Researcher: This site on an amidohydrolase-related domain-containing protein from a Chloroflexota bacterium poses a mixed chemical problem: a strand edge offering backbone hydrogen bonds, greasy helix surfaces beside it, and charged side chains close by. Our binder is a 71-residue minibinder.

The target sequence is: MIMDKLELVDEIIYLAKNISGIKIVIDHCLMLNTFRKTQNTLDELKKLSKLPNIYAKLTSGTHGSPRIFPHEDMHDPLKKVIDFFSPDRCLWGSNFPNKLWSKGSTYKENLKLFTDELGLSDYEKKSILYKTSKSLWF

The starting binder is: SEYELIFFDGSTGEPYRIPVSSNAAIAISIDENDDGDWFLSVRDLSNGKRRVFRFSIDDDDAFFRVRRLDN

In silico complex, binder last:
Amino acid sequence: MIMDKLELVDEIIYLAKNISGIKIVIDHCLMLNTFRKTQNTLDELKKLSKLPNIYAKLTSGTHGSPRIFPHEDMHDPLKKVIDFFSPDRCLWGSNFPNKLWSKGSTYKENLKLFTDELGLSDYEKKSILYKTSKSLWF
Amino acid sequence: SEYELIFFDGSTGEPYRIPVSSNAAIAISIDENDDGDWFLSVRDLSNGKRRVFRFSIDDDDAFFRVRRLDN
């Protein structure tokens, strides 16, 4: 797999460092999941998070968990990503209708993970669900 | 454009190039299809122009590189 072996993360960092106006969203949090190489993925995400123009799209809560909603196994990994990037560089997205990652939850449940189940502060929710996305495009 | 993203799938033999502007917004993801094949997806999120580029990145000599464009 290129992601773990072919230095994709290093190429993304090179891009982010050399084009200061670029904004880069890491979709699916590098396939963050709870059943395979979870810590390796978190380490790569932490490395990416050191760049101010790299953002995390938090779509893996429902897609990275083999469990049904509310996907308790993903709560700590997702909170770590939010801590790495800060809420101002995290955004939410349903990634609907990606069938590979849609198991076990609906659009509304995926949203409720972030509005209700993670225990996020009002500031975190406002950033992740609204403000970060607005800042990326305008 | 001062940079480009280069994707090469050795099994297809053709590099694909995506120019990157200084004010671009892009999304980069890795996905796996139902058959276990790996894809790199690059989505241009720039205002008013939304494109998705999707590349197979199976193990056969595939690579991804950022290249600076010299004039």
């Amino acid at each position: 797999m290129i992601m773990d072996k072919l230095e994709l993360v290093d190429e993304i960092i090179y891009l982010a460092k050399n084009i200061s106006g670029i904004k880069i969203v890491i979709d699916h949090c590098l396939m963050l999941n709870t059943f395979r190489k979870t810590q390796n993925t978190l380490d790569e995400l932490k490395k990416l998070s050191k760049l101010p123009n790299i953002y995390a799209k938090l779509t893996s809560g429902t897609h990275g968990s083999p469990r049904i909603f509310p996907h308790e196994d993903m709560h700590d990994p997702l909170k770590k990503v939010i801590d790495f990037f800060s809420p101002d560089r995290c955004l939410w997205g349903s990634n609907f209708p990606n069938k590979l990652w849609s198991k076990g939850s609906t659009y509304k449940e995926n949203l409720k993970l972030f509005t209700d189940e993670l225990g996020l502060s009002d500031y975190e929710k406002k950033s992740i669900l609204y403000k970060t996305s607005k800042s990326l495009w305008f | 454009s001062e940079y480009e993203l280069i994707f090469f799938d050795g099994s297809t033999g053709e590099p694909y190039r995506i120019p990157v502007s200084s004010n671009a917004a892009i999304a980069i993801s890795i996905d796996e299809n139902d058959d276990g094949d790996w894809f790199l997806s690059v989505r241009d999120l720039s205002n008013g122009k939304r494109r998705v580029f999707r590349f197979s990145i199976d193990d056969d000599d595939a690579f991804f590189r950022v290249r600076r464009l010299d004039n």

How do they meet?

Modeller: All the structures and binding changes here are computational predictions, not observations. The binder's third strand pairs with target K23, V25 and D27, while neighbouring strands cover the target helix running through L8, E11 and L15. I'll call the target's residues "target"; the others, including every replacement, are the binder's. Each step starts from the best design so far.

Researcher: Does Y3F with I26N help or hurt?

Modeller: It hurts predicted binding. F3, on the first strand, keeps tyrosine's contacts with target N18 and I19. On the pairing strand, N26 loses packing against target I24 and backbone bonding to target V25, and the binder shifts. A polar amide probably suits this greasy spot poorly.

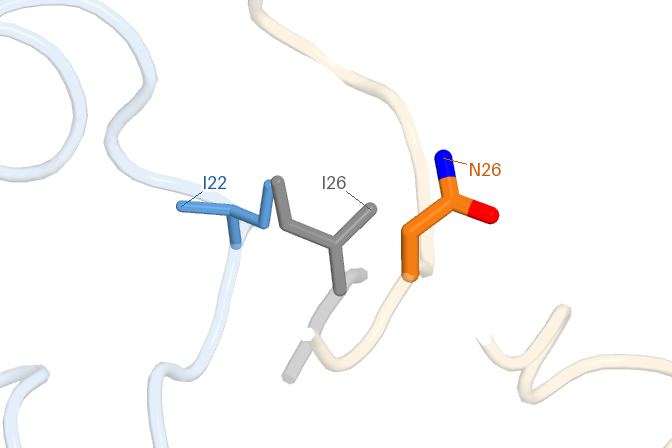
I26N near target I22, with the old binder laid onto the new pose, the old side chain gray, the new one orange and target residues blue. Dashes in these pictures mark polar contacts in a single prediction; only those that persist from model to model count as bonds in the text.

Researcher: Would you expect L5P with N33D to destabilise the complex?

Modeller: Yes, it is predicted to be less stable. P5 still meets target L15, and D33, on the third strand, only grazes target L100, but S22 loses its backbone bond to target I22. Proline lacks an amide hydrogen and may distort the first strand.

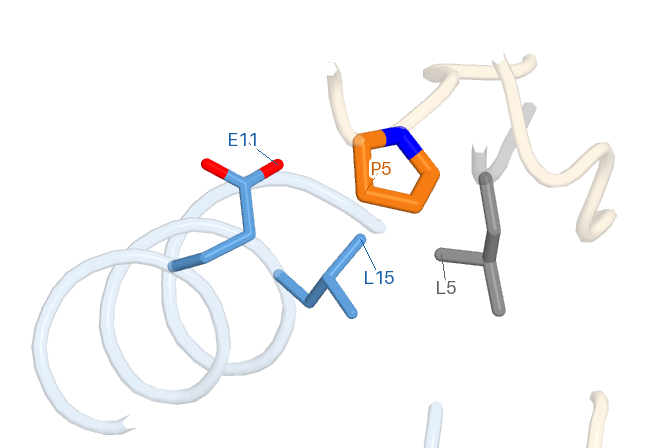
L5P beside target E11 and L15.

Researcher: Does I28P with F63Y undermine what the best design so far does well?

Modeller: Yes, severely, in the prediction. I28 packs against target I12 and I24 and makes backbone bonds with target V25 and D27; F63, on the sixth strand, has no lasting contact. The variant cannot be placed reliably, but proline would plausibly interrupt the strand pairing.

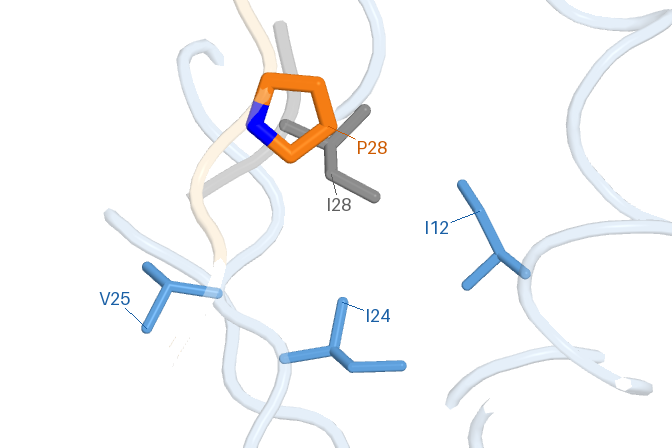
I28P with target I12, I24 and V25.

Researcher: Does I28H with R65K help or hurt?

Modeller: It hurts modelled binding badly, again leaving no trustworthy structure. R65, on the sixth strand, only brushes target E11, and lysine keeps its charge. I therefore suspect the polar histidine facing target I12 and I24, though the replacements aren't separated.

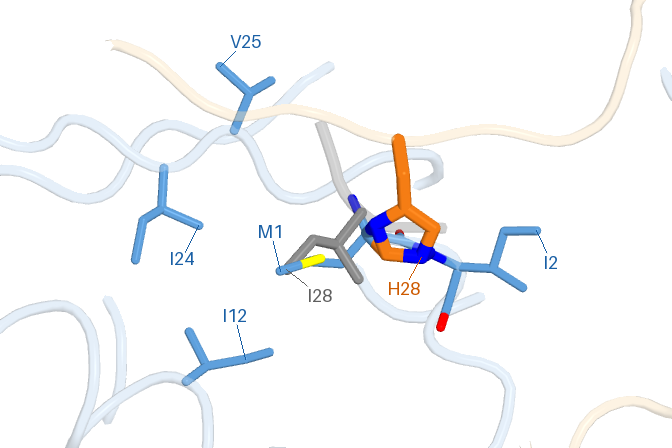
I28H with target residues including I12, I24 and V25.

Researcher: Would Y3L with D59F destabilise the complex?

Modeller: Yes, computed stability falls. Y3 lies against target N18 and I19, while loop residue D59 hardly reaches target M1. One replacement removes an aromatic ring and the other makes a charged loop position greasy, but without a dependable pose, contacts can't explain the loss.

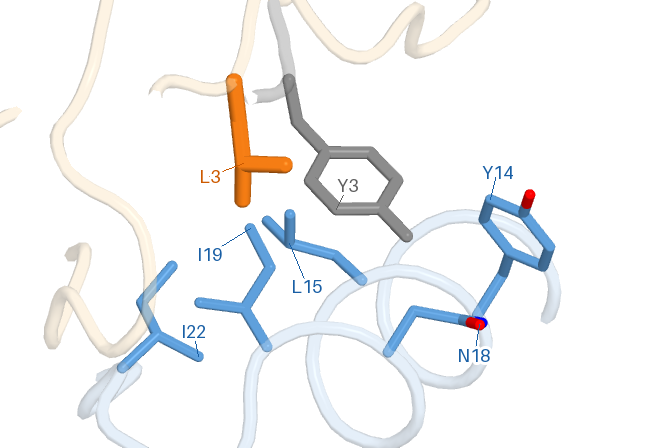
Y3L, laid onto the earlier design's pose, near target Y14, N18 and I19.

Researcher: Does Y3L undermine the design when paired with I28V?

Modeller: Yes, predicted binding weakens, and the placement is uncertain. Valine suits strands but is a carbon smaller than isoleucine, so it may fill the space at target I12 and I24 less well. Y3L could also be responsible.

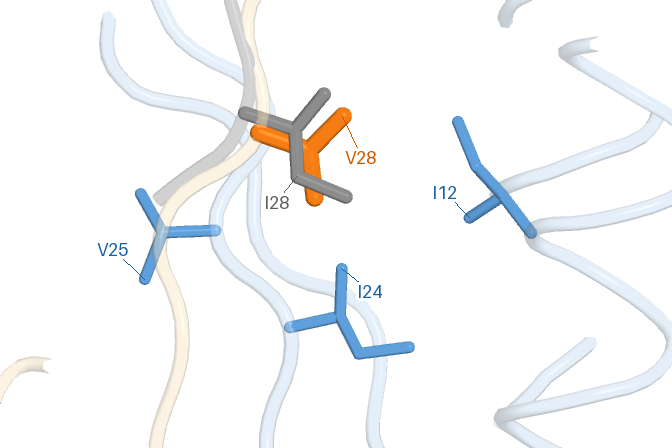
I28V with target I12, I24 and V25.

Researcher: Does A24E with F64Q help or hurt?

Modeller: It hurts greatly in the model. Loop residue A24 bonds through its backbone to target K23, and F64, on the sixth strand, covers target L8 and E11. No reliable pose emerges; lost hydrophobic cover or a larger, charged loop residue might be the cause.

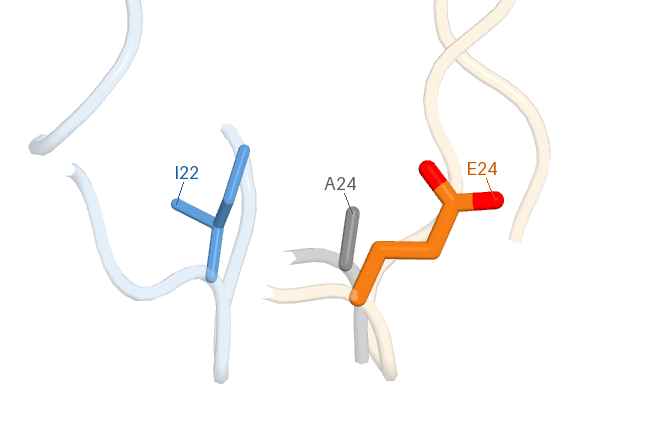
A24E beside target I22.

Researcher: Would you expect A25I with I57P to destabilise the complex?

Modeller: No, it is predicted to be stabilised. A25 scarcely reaches target K23, whereas I25 packs against target K23 and W137. Branched isoleucine favors strands and adds hydrophobic surface, which may outweigh loop residue 57 leaving target I2 and I26 leaving target I24. N23 gains a backbone bond to target S20 as S22 loses its own to target I22. Both replacements carry forward.

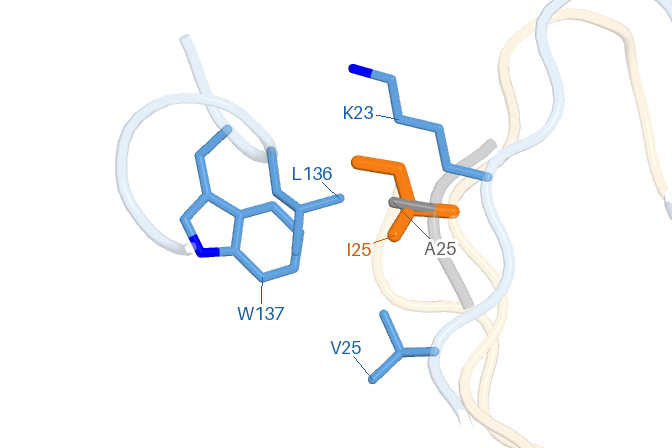
A25I among target K23, V25, L136 and W137.

Researcher: Does N23G with A27E undermine that design?

Modeller: No, it builds on it, improving predicted binding as the pose shifts. On the pairing strand, A27 only skims target V25 and D27; E27 rests against both and forms a salt bridge with target K57. That attraction may outweigh repulsion from target D27. In the loop, flexible G23 keeps the backbone bond to target S20. Both join the best design so far.

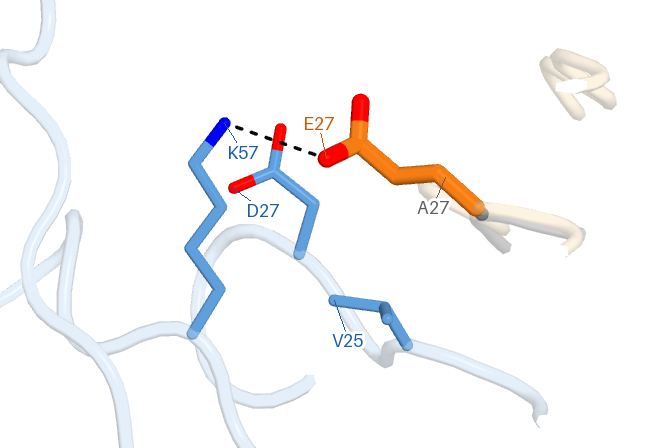
A27E with target V25, D27 and K57.

Researcher: Does I26L with D31E help or hurt?

Modeller: Neither: predicted binding is about the same, so they aren't kept. L26 preserves the strand pairing and the contact with target I22. Further along, the longer E31 keeps the hydrogen bond to target H28, packs against it and adds a bond to target N98. Extra contacts needn't bring a gain, perhaps because pinning a flexible side chain has a cost.

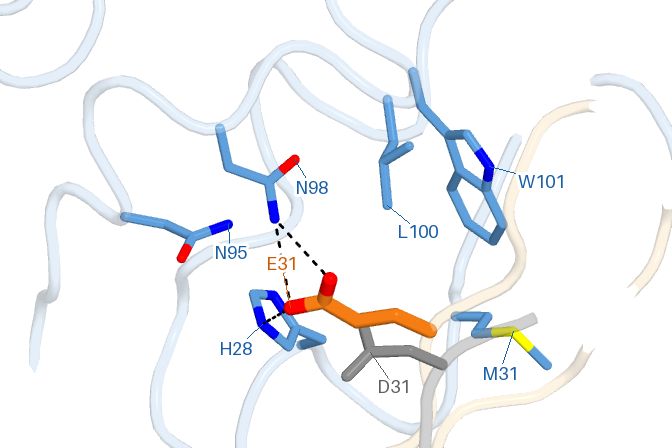
D31E near target H28, N98 and W101.

Researcher: Would Y3N with I28W destabilise the complex?

Modeller: Yes, the predicted loss is large. W28 retains the backbone bonds and touches target I12, but loses target I24, suggesting that its broad ring fits poorly. N3 still meets target I19 but gives up tyrosine's packing and hydrogen bond with target S20.

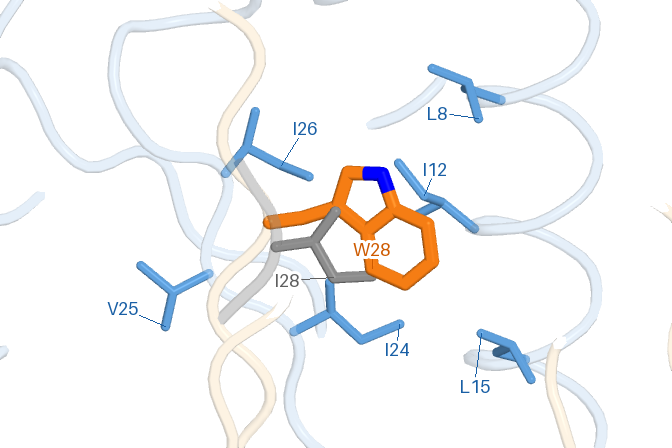
I28W among target L8, I12, L15 and I24.

Researcher: Does P57R with F64I undermine the best design so far?

Modeller: Yes, modelled binding weakens. Position 57 makes only glancing contact either way. F64 now packs against target E11 and L15, with a backbone hydrogen bond to the former; I64 keeps just the target E11 packing. D31 also loses its bond to target H28. Hydrophobicity alone may not replace the ring's reach.

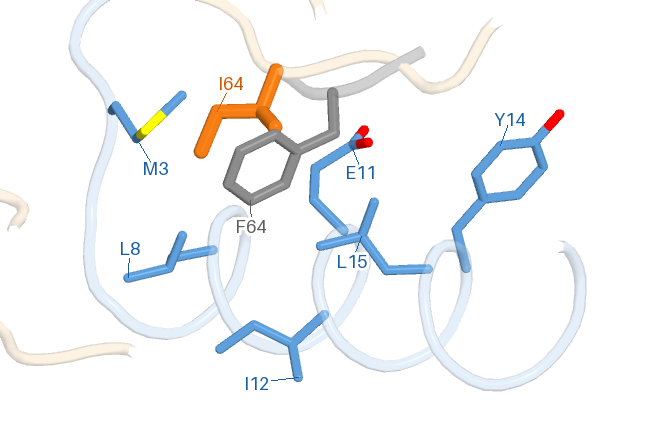
F64I near target L8, E11 and L15.

Researcher: Does A24Y with E27Y help or hurt?

Modeller: It sharply hurts predicted binding. Y24 keeps its backbone bond and adds contact with target I22, while Y27 lies against target V25 and W137. However, the salt bridge to target K57 disappears, and V20 leaves target I19. The added aromatic surface apparently cannot compensate.

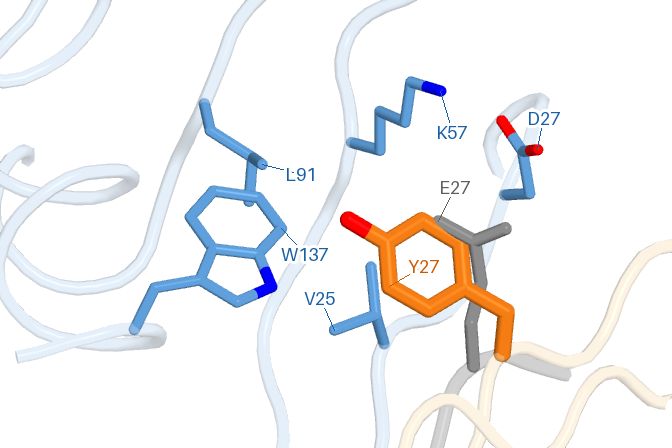
E27Y with target V25, D27, K57 and W137.

Researcher: Would you expect D58L with V66N to destabilise the complex?

Modeller: Yes, it is predicted to be much less stable. Loop position 58 has no steady contact before or after. V66, on the sixth strand, sits against target Y14, N18 and I19, with a backbone hydrogen bond to target Y14. N66 merely grazes target Y14 and L15, so lost nonpolar packing is the likelier cause.

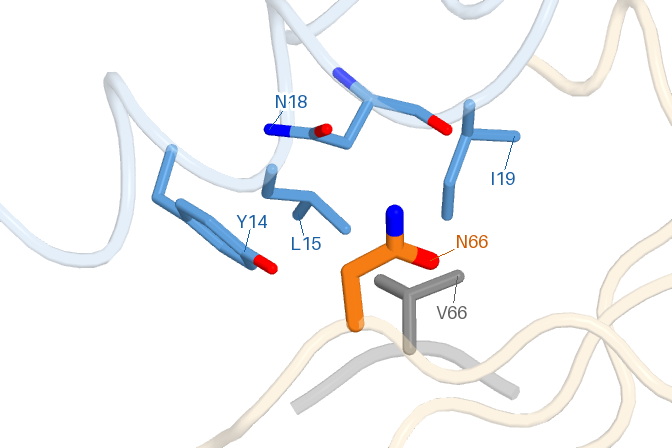
V66N beside target Y14, L15, N18 and I19.

Researcher: Does Y3F with F64H undermine the existing interface?

Modeller: Yes, heavily, according to the model. F3 meets target N18 and I19 but, lacking the hydroxyl, loses the bond to target S20. H64 still touches target E11 but loses the backbone bond there and the contact with target L15. A smaller, more polar ring seems a poor substitute, though either replacement may contribute.

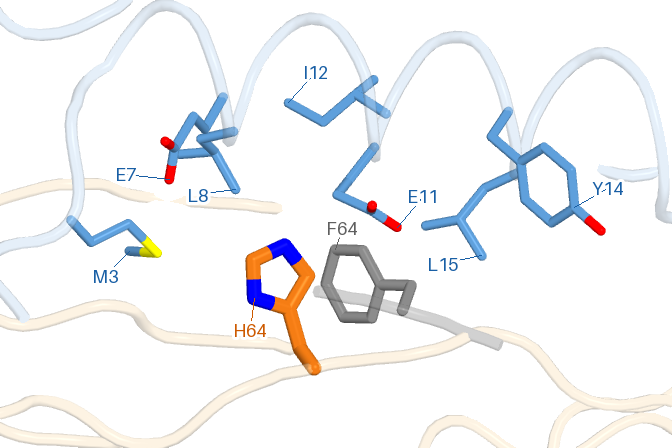
F64H near target L8, E11 and L15.

Researcher: Does S22A with V42I help or hurt?

Modeller: It helps predicted binding, and both carry forward. In the loop, A22 trades serine's hydrogen bond to the target S20 backbone for packing against that residue. Position 42, on the fourth strand, has no steady target contact in either form. Isoleucine might firm up the binder's fold, but the contacts don't settle the reason.

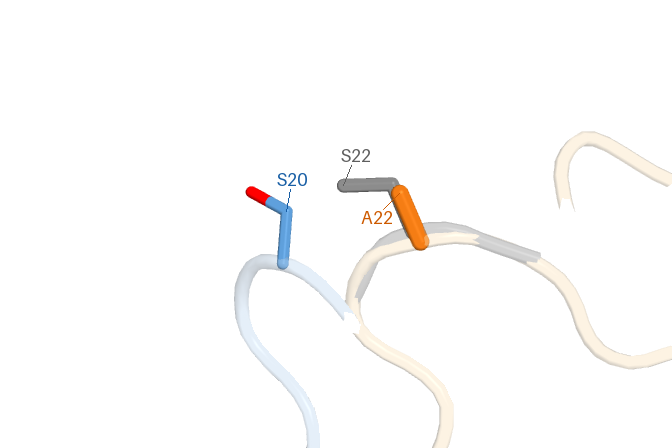
S22A beside target S20.

Researcher: Would A24Q with E27F destabilise the complex?

Modeller: Yes, computed stability drops steeply. Q24 keeps the backbone bond to target K23. F27 touches target V25 and K57 but cannot form a salt bridge; the binder shifts, and W38 leaves target K5. The missing charge is a plausible cause, although both aromatic replacements at 27 come with a bulkier residue at 24.

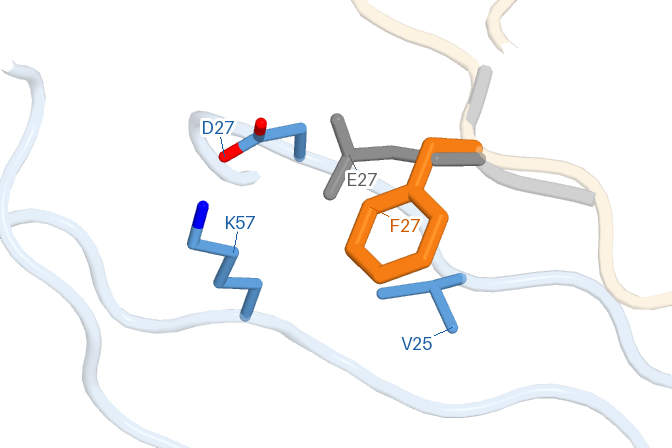
E27F with target V25, D27 and K57.

Researcher: Does W38E with V66I undermine the best design so far?

Modeller: Yes, predicted binding is far weaker. W38, on the fourth strand, covers target M1 and K5. E38 meets target M1 and I2, hydrogen bonding to the latter's backbone, but loses target K5. I66 keeps valine's contacts with target Y14 and L15 and adds a backbone bond to target E11, so I suspect the loss of tryptophan's broad surface.

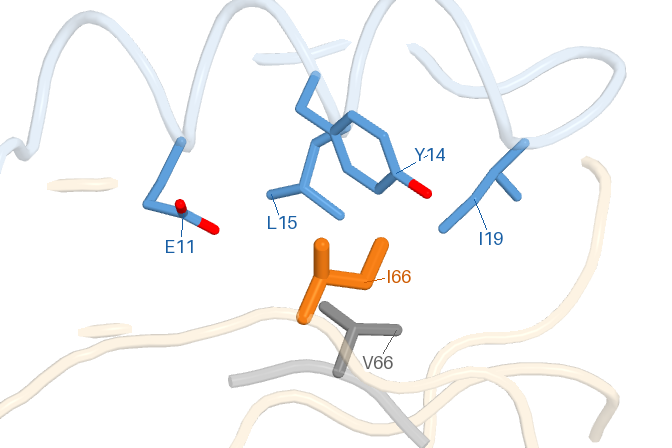
V66I near target E11, Y14 and L15, with the old binder laid onto the new pose.

Researcher: Does Y3F with A22G help or hurt?

Modeller: It hurts in the prediction. F3 keeps target I19 and adds target Y14 and N18, but G22 only brushes target S20, where alanine packs, and E32 loses contact with target M31. A second glycine beside G23 may leave the loop too mobile.

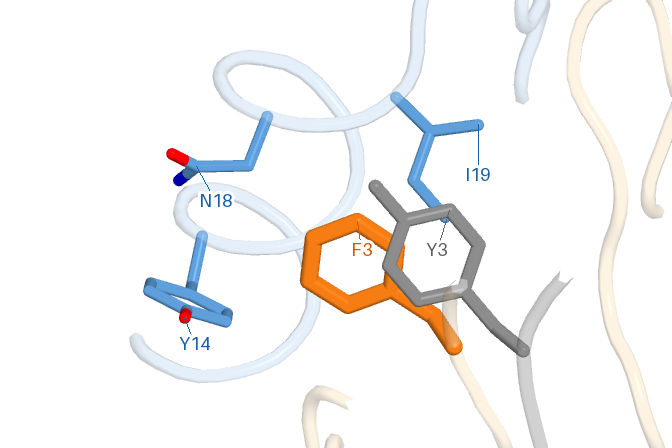
Y3F near target Y14, N18 and I19, with the old binder laid onto the new pose.

Researcher: Which design is best overall?

Modeller: The one carrying S22A, N23G, A25I, A27E, V42I and I57P. It is predicted to bind far better than the start, with a confidently modelled interface.

Its sequence is: SEYELIFFDGSTGEPYRIPVSAGAIIEISIDENDDGDWFLSIRDLSNGKRRVFRFSPDDDDAFFRVRRLDN

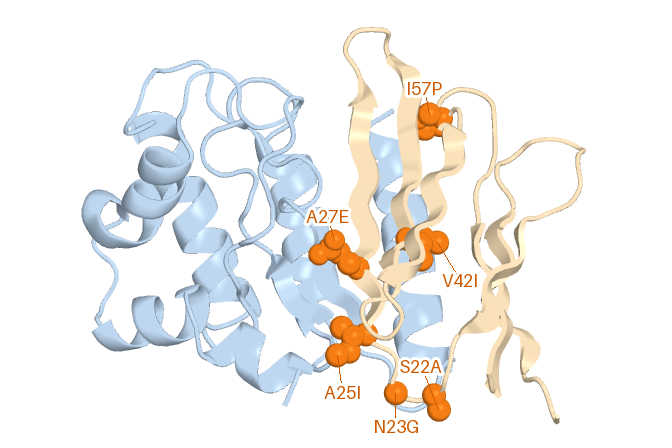
The final complex, with the target pale blue, the binder pale orange and side chains that differ from the start as orange spheres.

Researcher: What does this target want from a binder?

Modeller: The predictions favor backbone pairing from binder positions 24, 26 and 28 to target K23, V25 and D27, preceded by a loop of small residues, A22, G23 and A24. Because the replacements come in pairs, individual preferences are inferences. The strand appears to want isoleucine at 25 against target K23 and L136, isoleucine or leucine at 26 against target I22, glutamate at 27 for target K57, and isoleucine at 28 against target I12. Further along, D31 hydrogen bonds to target H28, and E32 forms a salt bridge with target R36.

Beside the strand, the predictions favor aromatic and hydrophobic cover: Y3 on target I19, L5 on target L15, W38 on target M1 and K5, F64 on target L8 and E11, and V66 on target Y14 and L15. They argue against proline in the contacting strands, polar residues at the hydrophobic positions, resizing 28, and enlarging 24 while giving up the charge at 27.